The target was a BLUF domain-containing protein from Sphingomonas.

Target sequence: MVGRGMEVYSLTYSSKAAGPLEDGAIERMLYGAQVNNALDGITGFLMYDGRSFVQVLEGTQPAIEDVMERITGDPRHCDVVVTDQRTIKQRAFPDWTMGFLRLDGTTGNAEAVERALRRDTPAPVRDLLMTMSAMMKQPS

Starting minibinder sequence: MDFIEVFPRAIRAAQEGEDFKYKDENKYVEQYEDGSVVIYAKDDDGNEYILTYYKEDYRSEIRKEN

In silico complex, binder last:
Amino acid sequence: MVGRGMEVYSLTYSSKAAGPLEDGAIERMLYGAQVNNALDGITGFLMYDGRSFVQVLEGTQPAIEDVMERITGDPRHCDVVVTDQRTIKQRAFPDWTMGFLRLDGTTGNAEAVERALRRDTPAPVRDLLMTMSAMMKQPS
Amino acid sequence: MDFIEVFPRAIRAAQEGEDFKYKDENKYVEQYEDGSVVIYAKDDDGNEYILTYYKEDYRSEIRKEN
């Protein structure tokens, strides 16, 4: 095999929150995800705008498939749709067992996401996340 | 319908082989015979995007037009 590193599986999904989530519920959710992701070698980033979640998960394909079963069964959200799956050469979020950004939905969403992406992020992943964040806003 | 609802619903319809037709002043969904979905979208600042879901590759691609 050519001296390439292990390939990384990247999966993005969208879902709807089952109802308004309080800050304490979000903190508990993030803590659980961070613990489990560390154990499973998963990194990622979660965006939440008060109504919808968009999450990127990175890791081995079997690890991502296992966590997606848990995510799909989580009653805190519904309408889970996988919007992107690909193999990438390196992680976009190597330092994040689960990064998090709450979007206020008015202005600066794309800038907030860009600031959270502090390392070189592969362009296809960065463009997807920045565009999704620009389109995530509170209902008017 | 907000974009964050249109995009995943269009993709789910493509994944399931079902029709999903949607058009308003800011968003337009096209479905293709190969299962690909293209969404033309404009945000509140007037930026225009073309989002493509490729069913065979399970990938989304986004391009900003302006």

All structures and effects described here were computed, and none was confirmed by experiment.

The first variant made the binder substitutions Tyr53Phe, Tyr58Asp and Ser60Trp. Tyr53 had grazed target Thr83, Tyr58 had paired backbones with target Gln85, and Ser60 had hydrogen-bonded to target Thr83, Asp84 and Arg86. My guess from the prediction was that the set greatly weakened binding, so the starting design remained the incumbent, the best so far. No reliable placement emerged, perhaps because tryptophan was too bulky for the closely paired strands.

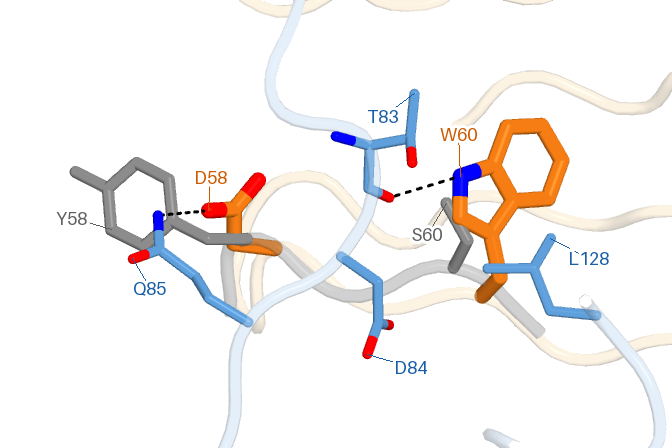
Ser60Trp and Tyr58Asp are shown near target Thr83, Asp84 and Gln85, with old side chains gray, new ones orange and target residues blue. In every panel, a dashed line is a polar contact in that particular model; the text follows the consensus of the predictions, so the two can differ.

Next came Asp44Ser and Tyr49Leu. Asp44 had formed a salt bridge with target Lys137, and Tyr49 had rested on target Thr131 and Met135. With both changes, the complex was predicted to form far less readily. Its geometry was uncertain, but leucine may have covered the target helix less well than a ring.

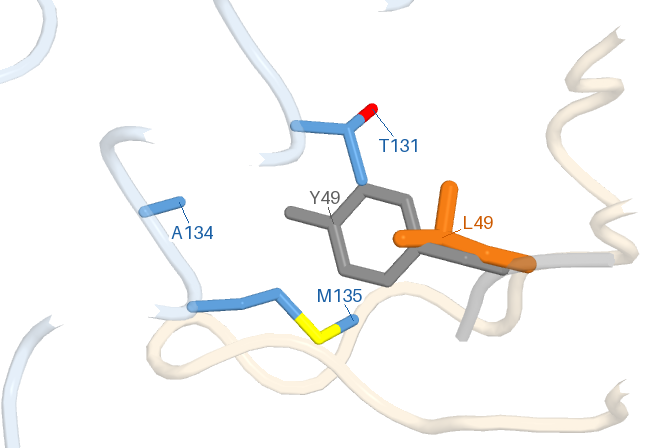
Tyr49Leu is shown beside target Thr131, Ala134 and Met135.

Phe3Ala, Glu5Pro and Ile11Glu altered the binder's first helix, where Phe3 had touched target Met135, Glu5 had paired with target Lys16, and Ile11 had met target Val81 and Thr83. Basically, they pushed predicted binding sharply downward. The binder found no dependable position. Lost nonpolar surface, a helix-straining proline or a charge beside valine could each have contributed.

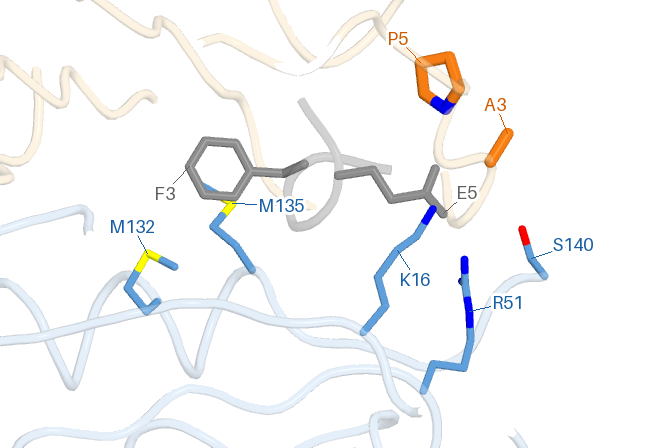
Phe3Ala and Glu5Pro are overlaid on the incumbent's pose near target Lys16 and Met135.

Phe7Thr and Asp43Phe replaced a ring lying against target Thr83 and Met132 and an aspartate touching target Met135. Once the binder acquired them, the complex was expected to be much less stable. The model could not settle on an arrangement; threonine possibly left a hollow that a phenylalanine elsewhere could not fill.

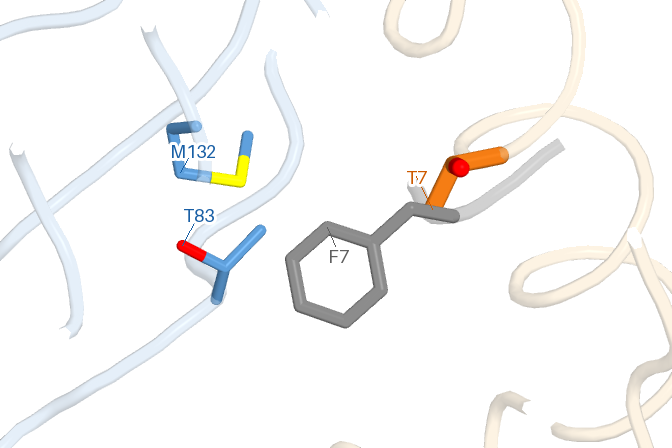
Phe7Thr is overlaid on the incumbent's pose near target Thr83 and Met132.

Another variant combined Phe3Lys, Ile11Leu and Asp44Ser, at positions that had contacted target Met135, Val81 with Thr83, and Lys137, respectively. Predicted affinity fell steeply relative to the incumbent. No trustworthy complex resulted. A charged lysine against methionine was one plausible cause, though the substitutions were not tested apart.

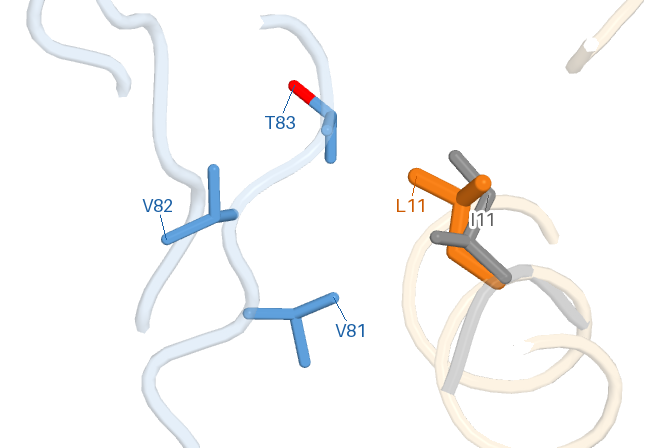
Ile11Leu is overlaid on the incumbent's pose near target Val81 and Thr83.

Tyr53Met and Tyr58Phe changed the light touch on target Thr83 and the residue paired with target Gln85. My reading of the model was that they weakened binding severely. Placement was unresolved, and the contacts explained little, since phenylalanine could have made the same backbone bond.

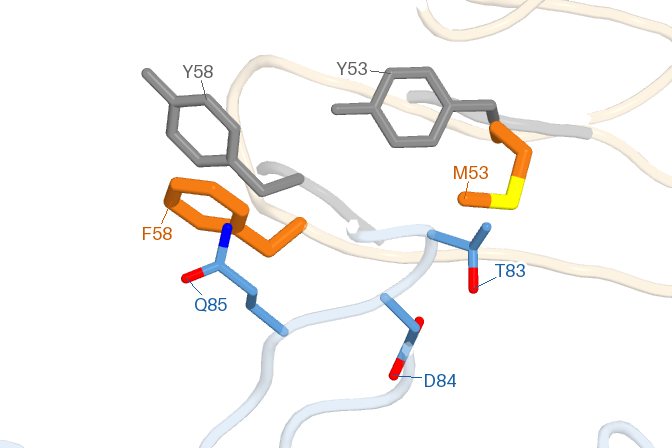
Tyr58Phe and Tyr53Met are overlaid on the incumbent's pose near target Thr83 and Gln85.

Asp44Ala, Tyr58Lys and Arg59Val followed. Asp44 had paired with target Lys137, Tyr58 had bonded to the backbone of target Gln85, and Arg59 had lain against the like-charged target Arg86. With these changes, the complex was predicted to form more readily, and the variant became the incumbent. Ala44 had no lasting contact, Lys58 kept the backbone bond, and Val59 still touched Arg86. Binder Ala41 gained contact with target Met135, and Tyr53 settled onto target Thr83. Replacing a repelling charge with strand-friendly valine may have helped, and the Lys137 salt bridge appeared dispensable.

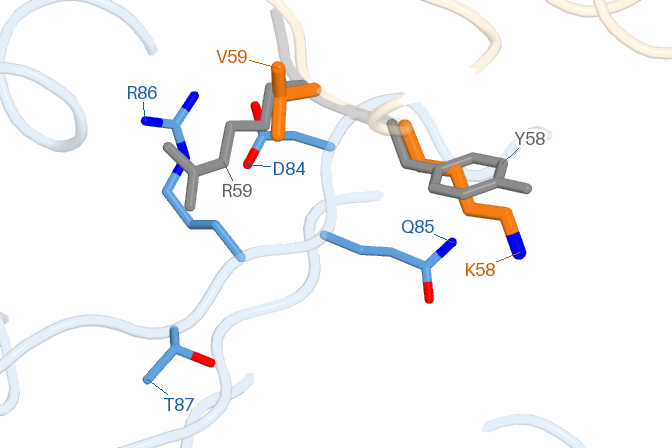
Arg59Val and Tyr58Lys are shown beside target Gln85 and Arg86.

On that background came Pro8Leu, Lys42Gln and Tyr49Glu. Pro8 had touched target Ser14 and Val81, Lys42 had brushed target Met135, and Tyr49 had covered target Thr131 and Met135. In essence, the trio drove computed binding far downward. Leu8 and Gln42 kept those contacts, while Glu49 hydrogen-bonded to Thr131 and still touched Met135. However, binder Phe3, Ile4 and Asp43 lost target Met132, Ser52 and Met135, respectively. Trading a ring for a charge may have loosened the nonpolar cluster.

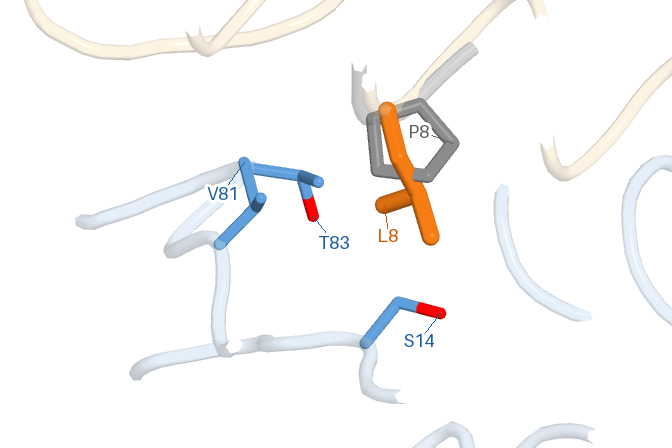
Pro8Leu is shown beside target Ser14, Val81 and Thr83.

Asp2Asn, Phe3Ala and Tyr53Ile changed a salt bridge to target Arg51, a ring now spanning target Met132 and Met135, and a contact with target Thr83. Assuming all three, the modelled complex was far less stable. The binder could not be placed with confidence, and I suspected that alanine left the methionines uncovered.

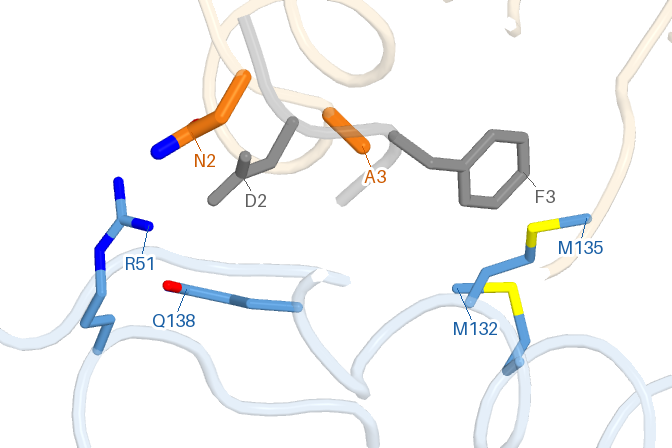
Phe3Ala and Asp2Asn are overlaid on the incumbent's pose near target Arg51, Met132 and Met135.

The next variant carried Phe7Leu, Asp43Asn and Ser60Tyr. Phe7 had met target Thr83 and Met132, Asp43 had touched target Met135, and Ser60 had bonded to target Thr83, Asp84 and Arg86. Expected affinity dropped far below the incumbent's. No convincing arrangement appeared. Tyrosine may have crowded the strand pairing, or leucine may have underfilled the Phe7 site.

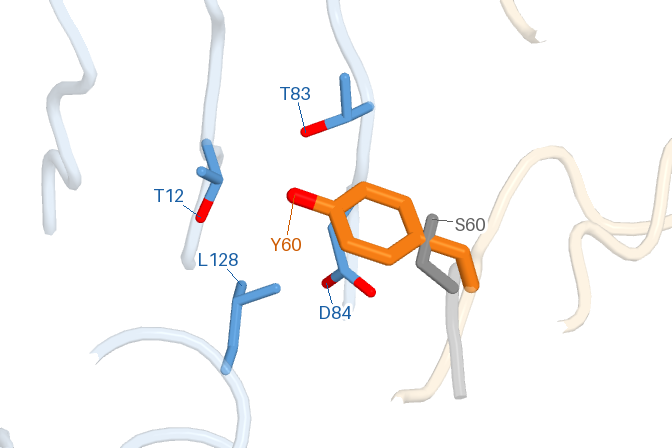
Ser60Tyr is overlaid on the incumbent's pose near target Thr83, Asp84 and Leu128.

Asp2Val, Phe7Tyr and Pro8Met replaced the partners of target Arg51, Thr83 with Met132, and Ser14 with Val81, respectively. My guess from the computation was that binding stayed about the same, and the incumbent was kept. Val2 made no steady contact, Tyr7 preserved the ring's contacts, and Met8 additionally reached target Ser15 and Asp79. Binder Val59 gained target Asp84, while Ala41 lost target Met135. Gains and losses may have cancelled, and retaining a ring at position 7 probably helped.

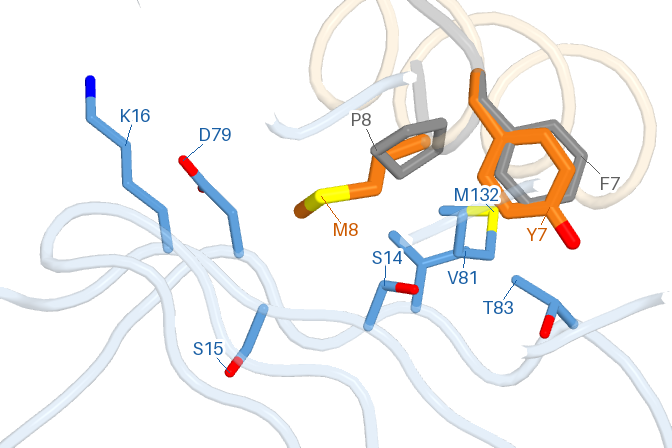
Pro8Met and Phe7Tyr are shown near target Ser14, Val81, Thr83 and Met132.

Glu5Phe and Arg12Thr were then tried. Glu5 had formed a salt bridge with target Lys16, and Arg12 had lain on target Val81 while bonding to the backbone of Val80. When the binder underwent both, the complex was predicted to form much less readily. Its structure was indeterminate. Phenylalanine could not pair with a charge, and threonine was probably too short to replace arginine.

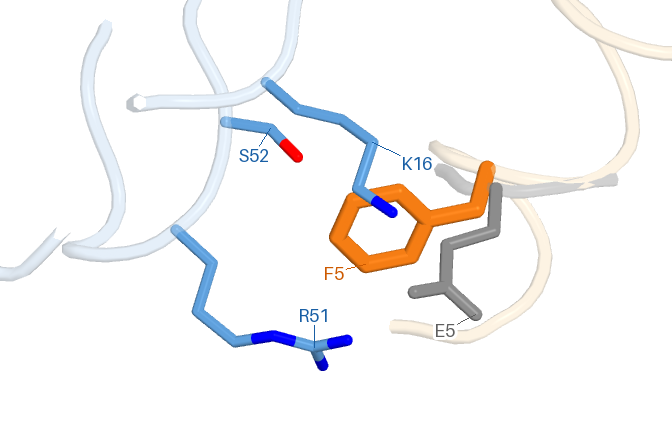
Glu5Phe is overlaid on the incumbent's pose near target Lys16, Arg51 and Ser52.

Phe3His, Ile4Lys and Val59Ala altered contacts with target Met132 and Met135, Ser52 and Met136, and Arg86, respectively. Basically, modelled binding was pushed a long way down. No credible placement was found, possibly because two polar side chains now faced the methionine patch.

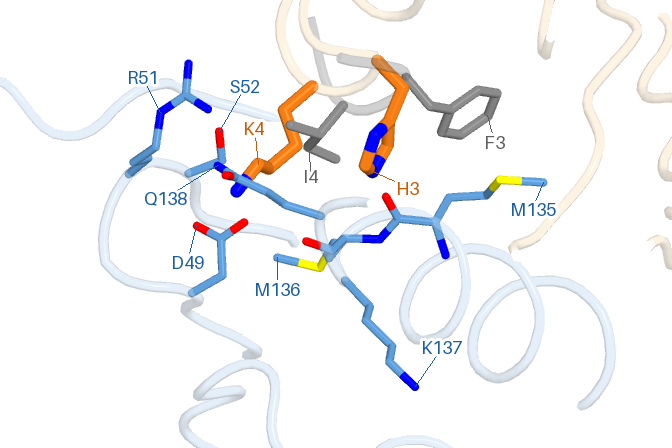
Ile4Lys and Phe3His are overlaid on the incumbent's pose near target Ser52, Met135 and Met136.

Asp2Ala, Phe3Trp and Tyr49Leu changed residues that had met target Arg51, Met132 with Met135, and Thr131 with Met135, respectively. With these acquired, the complex was expected to be far less stable. Ala2 lost the salt bridge, Leu49 kept its partners, and Trp3 kept its own while adding a hydrogen bond to the Met135 backbone. Yet binder Ile4, Phe7 and Ala41 lost target Ser52, Met132 and Met135, respectively. The larger ring may have displaced its neighbors.

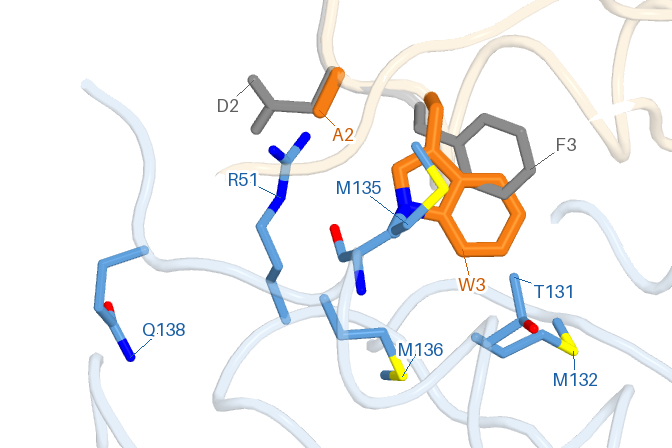
Phe3Trp and Asp2Ala are shown near target Arg51, Met132 and Met135.

Glu5Arg and Tyr49Trp replaced the partner of target Lys16 and the ring on target Thr131 and Met135. Computed affinity decreased greatly against the incumbent. The binding geometry was unclear; arginine may have repelled Lys16, and tryptophan may have fitted poorly.

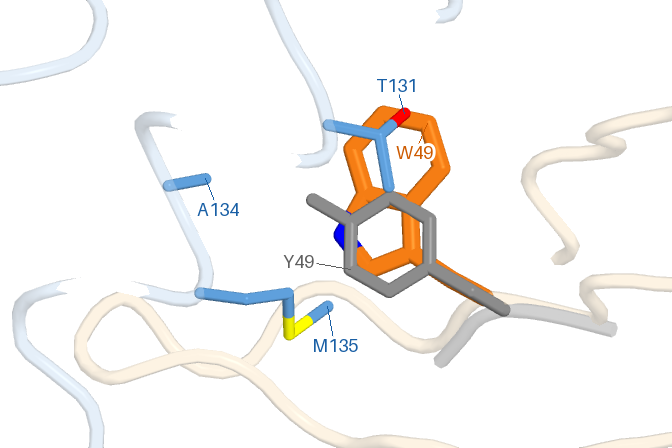
Tyr49Trp is overlaid on the incumbent's pose near target Thr131, Ala134 and Met135.

Pro8Ser and Ser60Thr were tried together. Pro8 had touched target Ser14 and Val81, and Ser60 had hydrogen-bonded to target Thr83, Asp84 and Arg86. My reading of the prediction was that the pair strengthened binding, and it became the incumbent. Ser8 touched only Val81, and binder Asp43 lost target Met135. Thr60 kept the hydrogen bonds and also reached target Leu128. Its extra methyl group may have filled a small gap, though serine could also have relaxed the helix.

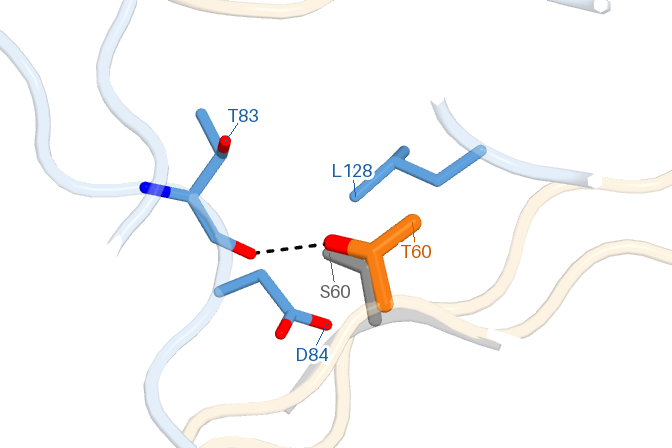
Ser60Thr is shown beside target Thr83, Asp84 and Leu128.

This was the best design overall, carrying Pro8Ser, Asp44Ala, Tyr58Lys, Arg59Val and Ser60Thr. It had a confidently modelled interface and was predicted to bind far better than the start.

Final sequence: MDFIEVFSRAIRAAQEGEDFKYKDENKYVEQYEDGSVVIYAKDADGNEYILTYYKEDKVTEIRKEN

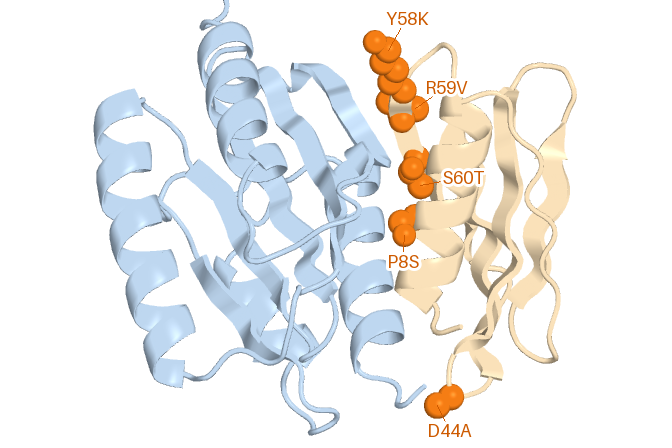
The whole final complex is shown with the target pale blue, the binder pale orange and the substituted side chains as orange spheres.

The predictions favored covering the target's Met132, Met135 and Met136 patch with binder Phe3, Ile4, Tyr49 and an aromatic ring at position 7. Along target residues 80 to 86, they favored nonpolar Ile11, Tyr53 and the backbone-seeking polar groups of Arg12 and Gln15. Binder positions 58 to 60 paired with that strand and did best with lysine, uncharged valine and a small hydroxyl-bearing threonine, while Ile62 covered target Leu128 and Thr131. Positions 2, 8 and 44 seemed more forgiving.

The predictions argued against large rings at position 60, smaller side chains at 7, replacing Phe3, Tyr49 or Glu5, and introducing charges against the methionines. Because every variant combined substitutions, these preferences remained inferences.